# Nanobody mutations against an archaeal type IV pilin domain

The target is the archaeal type IV pilin N-terminal domain-containing protein from Methanomassiliicoccales.

Target sequence: MRSPDAEPTHVLLAAAAAIMALMAMSEFQPLEVESIESVGDDTSELTVMVQQCRACTGGFVLNISDGLGGEATAFCPSELLPAGAPAGTAAHIALRRSSEDPDFFIVSSLRLIDRK

Starting nanobody, numbered sequentially along the chain: QVQLQESGGGLVQAGGSLRLSCAASGGVSRIKVVGWFRQAPGKEREFVAASFWRPDIAYYADSVRGRFTISRDNAKNTVYLEMNSLKPEDTAVYYCAAKISYIFDVDDEEEYNFWGQGTQVTVSS

This is the structural model for those sequences.
Amino acid sequence: MRSPDAEPTHVLLAAAAAIMALMAMSEFQPLEVESIESVGDDTSELTVMVQQCRACTGGFVLNISDGLGGEATAFCPSELLPAGAPAGTAAHIALRRSSEDPDFFIVSSLRLIDRK
Amino acid sequence: QVQLQESGGGLVQAGGSLRLSCAASGGVSRIKVVGWFRQAPGKEREFVAASFWRPDIAYYADSVRGRFTISRDNAKNTVYLEMNSLKPEDTAVYYCAAKISYIFDVDDEEEYNFWGQGTQVTVSS
Repeated sequence: MRSPDAEPTHVLLAAAAAIMALMAMSEFQPLEVESIESVGDDTSELTVMVQQCRACTGGFVLNISDGLGGEATAFCPSELLPAGAPAGTAAHIALRRSSEDPDFFIVSSLRLIDRK
Repeated sequence: QVQLQESGGGLVQAGGSLRLSCAASGGVSRIKVVGWFRQAPGKEREFVAASFWRPDIAYYADSVRGRFTISRDNAKNTVYLEMNSLKPEDTAVYYCAAKISYIFDVDDEEEYNFWGQGTQVTVSS
């Protein structure tokens, strides 16, 4: 009696590809850090306070603080932050240092935190 | 010390174009932002445009947005202000200024550490 679950090769390959994509996504999770000082050339995640948010070409420039004495300036593309952020808003962000200037940061993801 | 020298000013008819240059020397690795300010006779100096030195990020005053373009050539340590569709109210001395920090506002002249001597732009009707 033949198994009713003999799947076609392309279905098995699609499932394997989906599993490998999920495993690859987990391998590239950004490092969670506590301070801006710990952010390097690779993307790291942390919670910051937005001190200032100013419109510029293509997005916003943020002045941010980590609450540990660290402050920084970062570019946030407009698709991540279409309306800006009020001063005093907390955010969970993905940051890296710019290859063009290590004192300047690039935001690759951002989520505003509505906390009190 | 960082030194800035403006050039390219002059007389131009309304509707015309002009390109200003700001050449930087002395400690240019410290520069983070270059800004253009202008001062018309009897008025306070006002912000025109700013560019980050390395990242391609620019800011413009509302009065010049769409008409002026700031750009840079880091190989020549030079920032340019291309001014198109010039109007008589654009008549002013234009100053180049440099900041060594990103932290404060780009349009606040008090935050700029180094200043050029200015170049006159006159737009005739």

Structures here are modelled, and the effect of each mutation is calculated from interface scores, not measured in an experiment.

## CDR2 and CDR3: positions 54, 57 and 103

What happens if the binder's R54 and I103 both become smaller and polar, as R54N and I103T? The starting design is the current lead. Its R54, in CDR2, lies against the target's E100 and D101. Its I103, in CDR3, touches the target's E71 and A72 and makes a backbone hydrogen bond to N63.

Prediction: the mutant is expected to bind about as well as the current lead, which stays in place. N54 still touches E100 but not D101, and T103 has no lasting contact. The binder's F104 gains the target's Q52, V61 and L62, which may offset those losses.

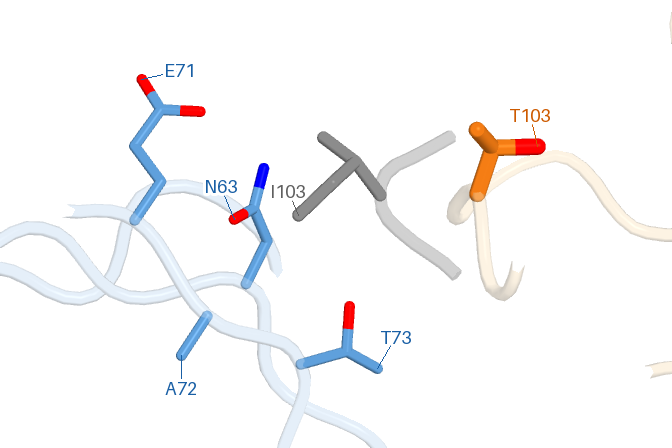
Close-up of I103T, with the old side chain in gray, the new one in orange and the target's N63, E71, A72 and T73 in blue. Dashes in these pictures mark polar contacts in a single prediction; a bond that most other predictions lack is treated as absent in the text.

Can the same lead take I57G in CDR2 together with I103P in CDR3? The binder's I57 sits against the target's C56, V61, F75 and F104, while I103 has the contacts already described.

Prediction: binding is predicted to diminish, and the lead is unchanged. The modelled complex is too uncertain to read new contacts from. Glycine has no side chain to cover that largely nonpolar patch, a likely part of the cause, but the two mutations cannot be separated.

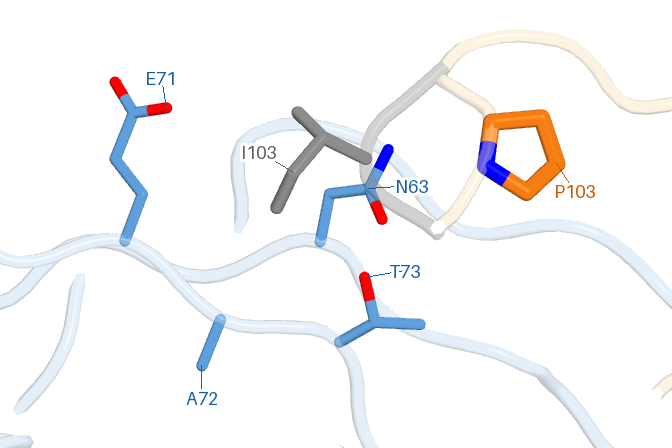
Close-up of I103P, laid onto the earlier design's pose, with the target's N63, E71, A72 and T73.

## The tyrosines of CDR2 and CDR3: positions 59 and 102

How much depends on the side chain of the binder's Y59? This CDR2 residue touches the target's R54, C56 and V61, and Y59G removes its ring entirely.

Prediction: the mutant is expected to be a weaker binder, so the current lead stands. No trustworthy set of new contacts emerges. As this is a single mutation, the loss can be assigned to position 59, probably because glycine leaves the target surface there uncovered.

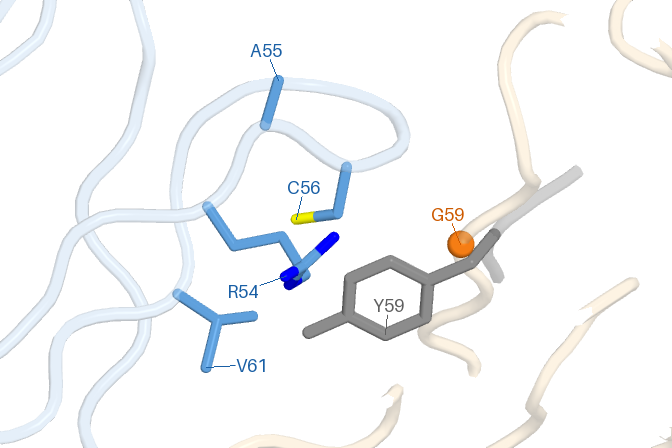
Close-up of Y59G, with the target's R54, A55, C56 and V61.

Does the hydroxyl of the binder's Y102 matter? Y102F removes it, and R54P is made alongside. In CDR3, Y102 touches the target's T73, D101, D103 and F104, with a backbone hydrogen bond to T73 and another hydrogen bond to D101. The binder's R54 lies against E100 and D101.

Prediction: affinity is calculated to stay roughly level, and the lead does not change. F102 keeps everything except the hydrogen bond to D101, and P54 still touches both acidic residues. The retained ring contacts may explain why so little shifts.

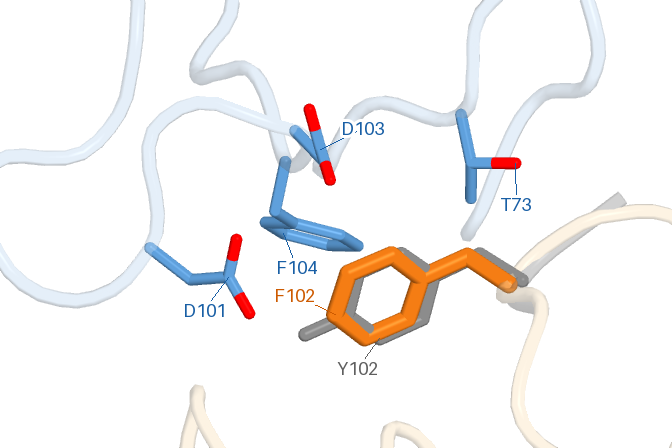
Close-up of Y102F, with the target's T73, D101, D103 and F104.

## CDR1 and CDR3: positions 32 and 103

Would K32H and I103Y, both bringing in aromatic rings, suit the target? The binder's K32, in CDR1, forms salt bridges with the target's D101 and D103. I103 keeps its contacts with E71 and A72 and its backbone bond to N63.

Prediction: this mutant is disfavored by the calculation and is not carried forward. The new contacts cannot be read with confidence. Histidine is mostly uncharged near neutral pH, so it probably answers the two aspartates less well than lysine, though I103Y may share the blame.

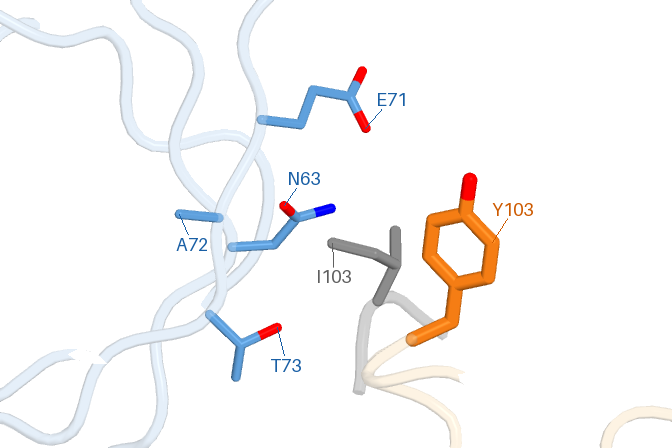
Close-up of I103Y, with the target's N63, E71, A72 and T73.

What does I103N do alone? It swaps a nonpolar CDR3 side chain for a polar one at the same spot, beside the target's E71 and A72.

Prediction: no clear change in affinity is expected, so the lead remains. N103 only grazes the target's N63 and T73, and the old contacts are gone. Since losing them costs little, the isoleucine side chain probably contributes little.

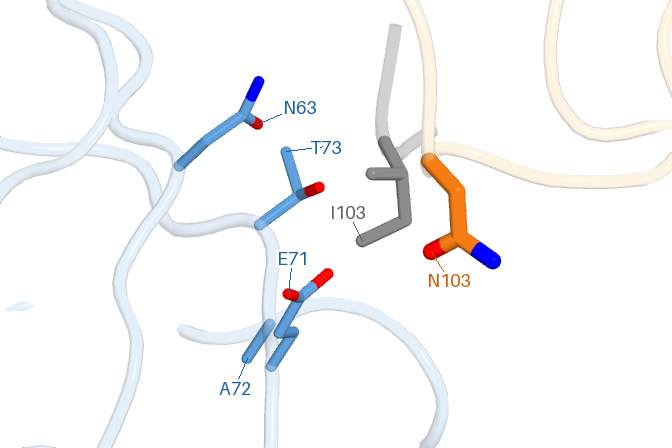
Close-up of I103N, with the target's N63, E71, A72 and T73.

## CDR2 and CDR1: positions 57, 59 and 32

Can a long, charged side chain replace the binder's Y59? Y59K puts lysine where the tyrosine touches the target's R54, C56 and V61.

Prediction: the mutation is expected to reduce affinity, and the lead is kept. The model gives no dependable contacts for K59. Lysine lacks the aromatic ring and brings a positive charge close to the target's R54, which is likely unfavorable.

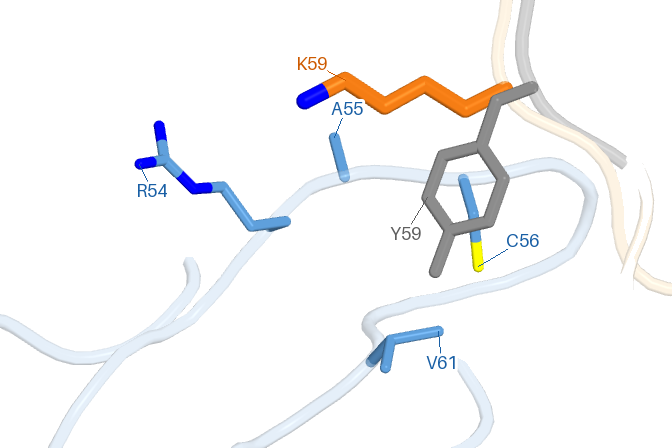
Close-up of Y59K, with the target's R54, A55, C56 and V61.

Does trimming the binder's I57 by a single carbon make a difference? I57V keeps this CDR2 position nonpolar and branched, beside the target's C56, V61, F75 and F104.

Prediction: the mutant is expected to be a much stronger binder and becomes the current lead. V57 itself touches only C56 and F104. Elsewhere the binder's P55 gains D101 and its F104 gains Q52 and C53, while Y59 loses V61 and I103 loses E71. Valine's smaller size may let its neighbors settle better, but these mixed contacts do not account for so large a gain.

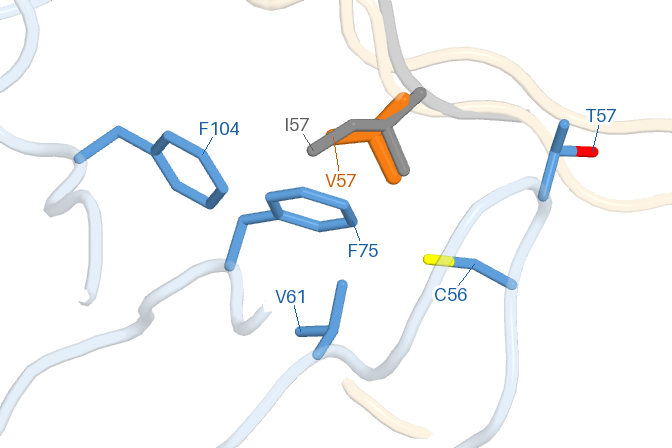
Close-up of I57V, with the target's C56, T57, V61, F75 and F104.

What if the new lead takes K32M in CDR1 and Y59W in CDR2? The binder's K32 holds salt bridges to the target's D101 and D103, and Y59 now touches R54 and C56.

Prediction: affinity is predicted to decrease sharply, and the lead stays. The new contacts are not reliably modelled. Methionine cannot form a salt bridge, which probably hurts, but the contribution of the bulkier tryptophan is not isolated.

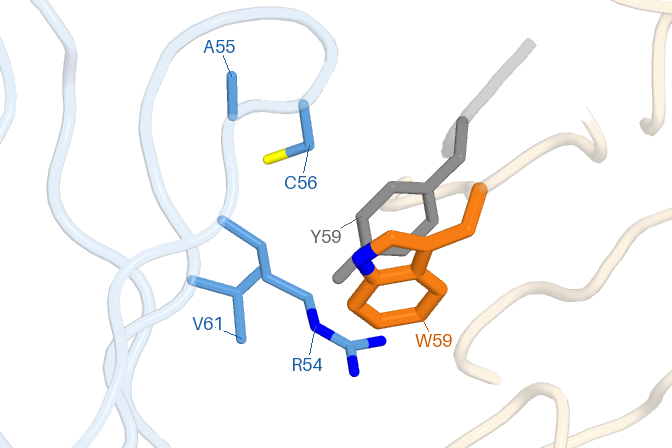
Close-up of Y59W, with the target's R54, A55, C56 and V61.

## The end of CDR2 and the middle of CDR3: positions 58, 104, 105 and 106

How does the lead respond to A58T in CDR2 with F104L in CDR3? The binder's A58 is joined to the target's T57 by backbone hydrogen bonds. Its F104 lies against the target's Q52, C53 and R54.

Prediction: the pair is favored by the calculation and is carried forward as the current lead. T58 keeps the backbone bonds and adds another hydrogen bond to T57. L104 keeps its three neighbors, adds V61, L62 and N63, and makes a backbone hydrogen bond to R54; the binder's D105 also gains a hydrogen bond to Q52. Leucine probably suits the nonpolar V61 and L62, although the gain belongs to the pair.

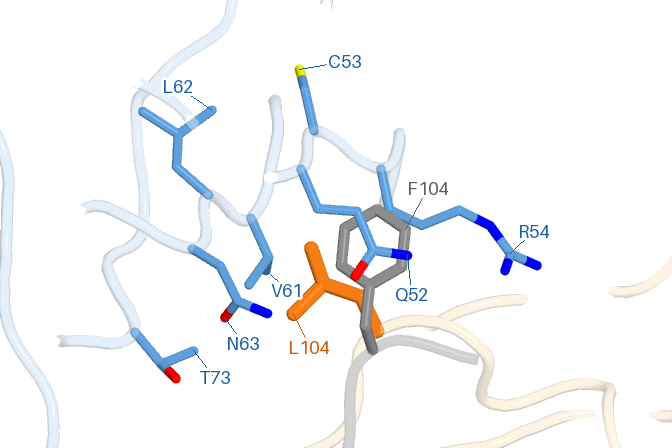
Close-up of F104L, with the target's Q52, C53, R54, V61, L62, N63 and T73.

Can the acidic charge move one place along CDR3, through D105H and V106E? The binder's D105 has a hydrogen bond to the target's Q52 and a salt bridge with its R54, which V106 merely grazes.

Prediction: the mutant is expected to be a weaker binder and is set aside. H105 keeps only a backbone hydrogen bond to Q52, and E106 makes slight contact with Q52 and R54. The binder's Y59 loses A55, and L104 loses C53 and its backbone bond to R54. Losing the negative charge at 105 is a plausible cause.

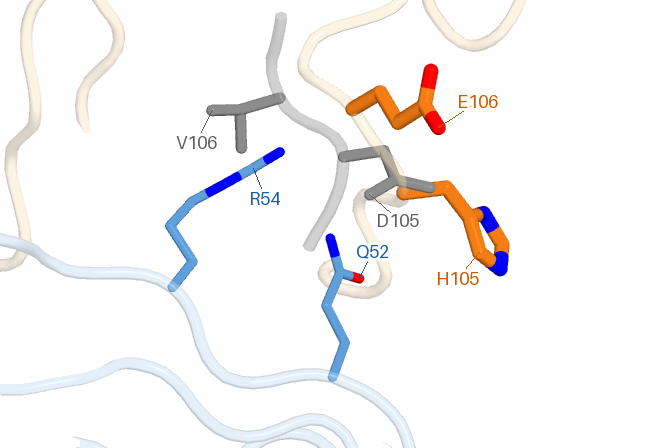
Close-up of D105H and V106E, with the old binder laid onto the new pose and the target's Q52 and R54.

## The CDR2 bend, with CDR1 and CDR3: positions 52, 55, 59, 32 and 104

Do P55L and L104I, both still nonpolar, leave the interface intact? The binder's P55, in CDR2, touches the target's D101 and F104. L104 has the wide set of contacts just gained.

Prediction: this pair is predicted to diminish binding, so the lead holds. L55 trades D101 for E100, and I104 loses only C53. The binder's R54 also loses E100, and D105 loses its hydrogen bond to Q52. That lost polar contact may contribute, but the two mutations remain entangled.

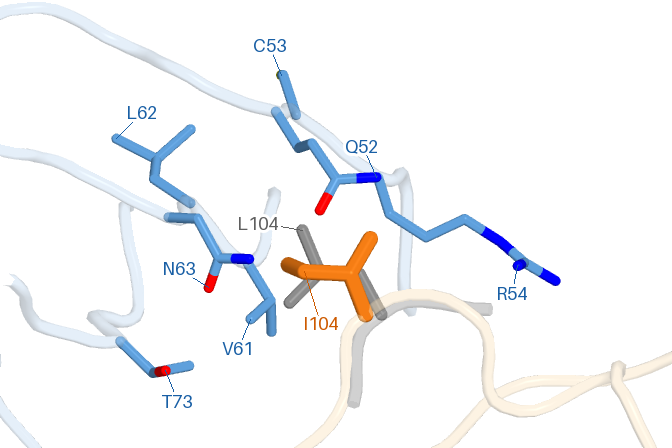
Close-up of L104I, with the target's Q52, C53, R54, V61, L62, N63 and T73.

Could P55H add polar contacts while Y59F keeps the ring? The binder's P55 touches the target's D101 and F104, and Y59 touches A55 and C56.

Prediction: affinity is expected to fall, and the lead is retained. H55 does gain a hydrogen bond to S98 and touches S98, E100 and F104, while F59 touches R54, A55 and C56. The binder's R54 loses D101 and L104 loses C53. These contacts do not clearly explain the drop.

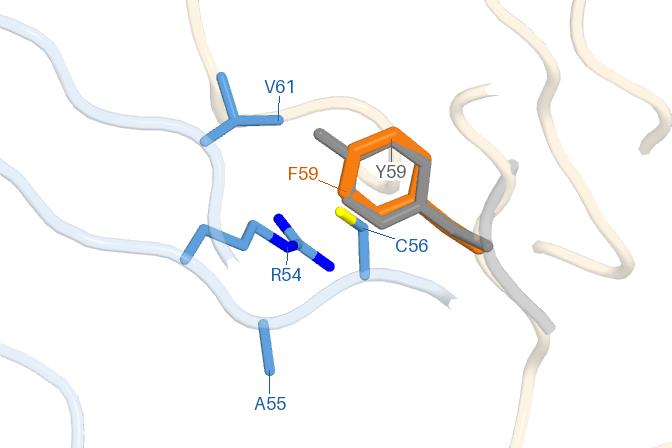
Close-up of Y59F, with the target's R54, A55, C56 and V61.

What follows from K32N in CDR1 and P55Y in CDR2? The binder's K32 pairs with the target's D101 and D103, and P55 lies against D101 and F104.

Prediction: the mutant is strongly disfavored by the calculation, leaving the lead as it was. Its contacts cannot be modelled reliably. Asparagine carries no charge to pair with the aspartates, a probable factor, though P55Y may also do harm.

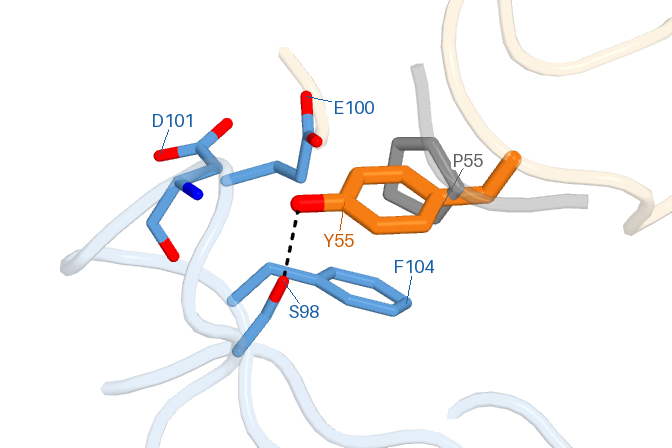
Close-up of P55Y, with the target's S98, E100, D101 and F104.

Is an aromatic ring needed at the binder's position 52? F52M replaces it with a flexible nonpolar chain in CDR2, beside the target's V61 and F104. N113D, in CDR3, changes a residue with no lasting contact.

Prediction: the mutant is expected to enhance affinity and becomes the lead. M52 touches the same two residues, D113 still has no lasting contact, and the binder's P55 loses D101. Methionine evidently can cover this nonpolar spot, but the contacts do not explain the gain or divide it between the mutations.

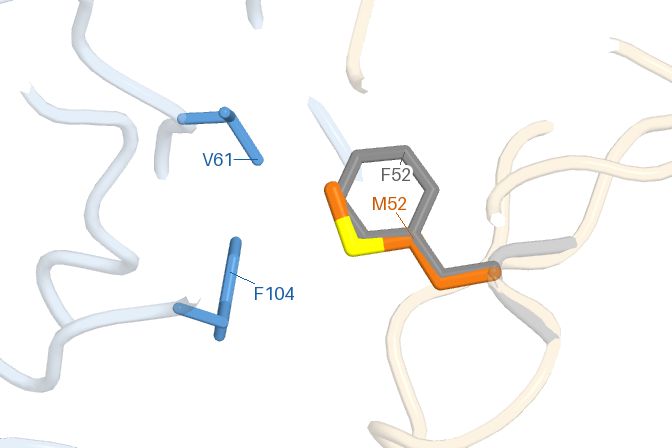
Close-up of F52M, with the target's V61 and F104.

## The whole interface

Which design is best overall? It is this last mutant, which carries F52M, I57V, A58T, F104L and N113D and is predicted to bind much more strongly than the start.

Final design: QVQLQESGGGLVQAGGSLRLSCAASGGVSRIKVVGWFRQAPGKEREFVAASMWRPDVTYYADSVRGRFTISRDNAKNTVYLEMNSLKPEDTAVYYCAAKISYILDVDDEEEYDFWGQGTQVTVSS

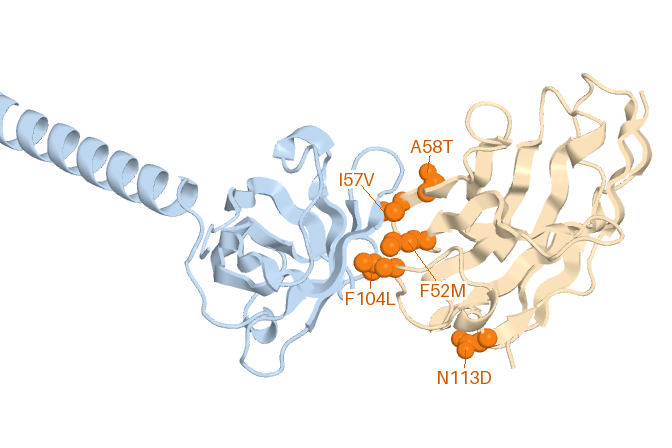
The whole final complex, with the target in pale blue, the binder in pale orange and the side chains that differ from the start as orange spheres.

What does this target want from a binder? The predictions favor a positive charge at position 32, facing the target's D101 and D103: histidine, methionine and asparagine all do worse there, though always alongside another mutation. They favor tyrosine at 59, where glycine and lysine fail alone and tryptophan and phenylalanine fail in pairs.

Nonpolar side chains of the right size suit the middle of the interface. Valine at 57 is the clearest gain, made alone. Leucine at 104 and methionine at 52 look favorable, but each arrives with a partner, as does threonine at 58. Proline at 55 is best kept, since leucine, histidine and tyrosine all appear in weaker pairs. Aspartate at 105 also seems worth keeping near the target's R54, with the same doubt.

Positions 54 and 103 look more forgiving. Asparagine at 103 changes little alone, and the pairs with R54N or R54P hold level, but I103P and I103Y occur only in weaker pairs. Above all, the predictions advise against giving up the charge at 32 or the tyrosine at 59.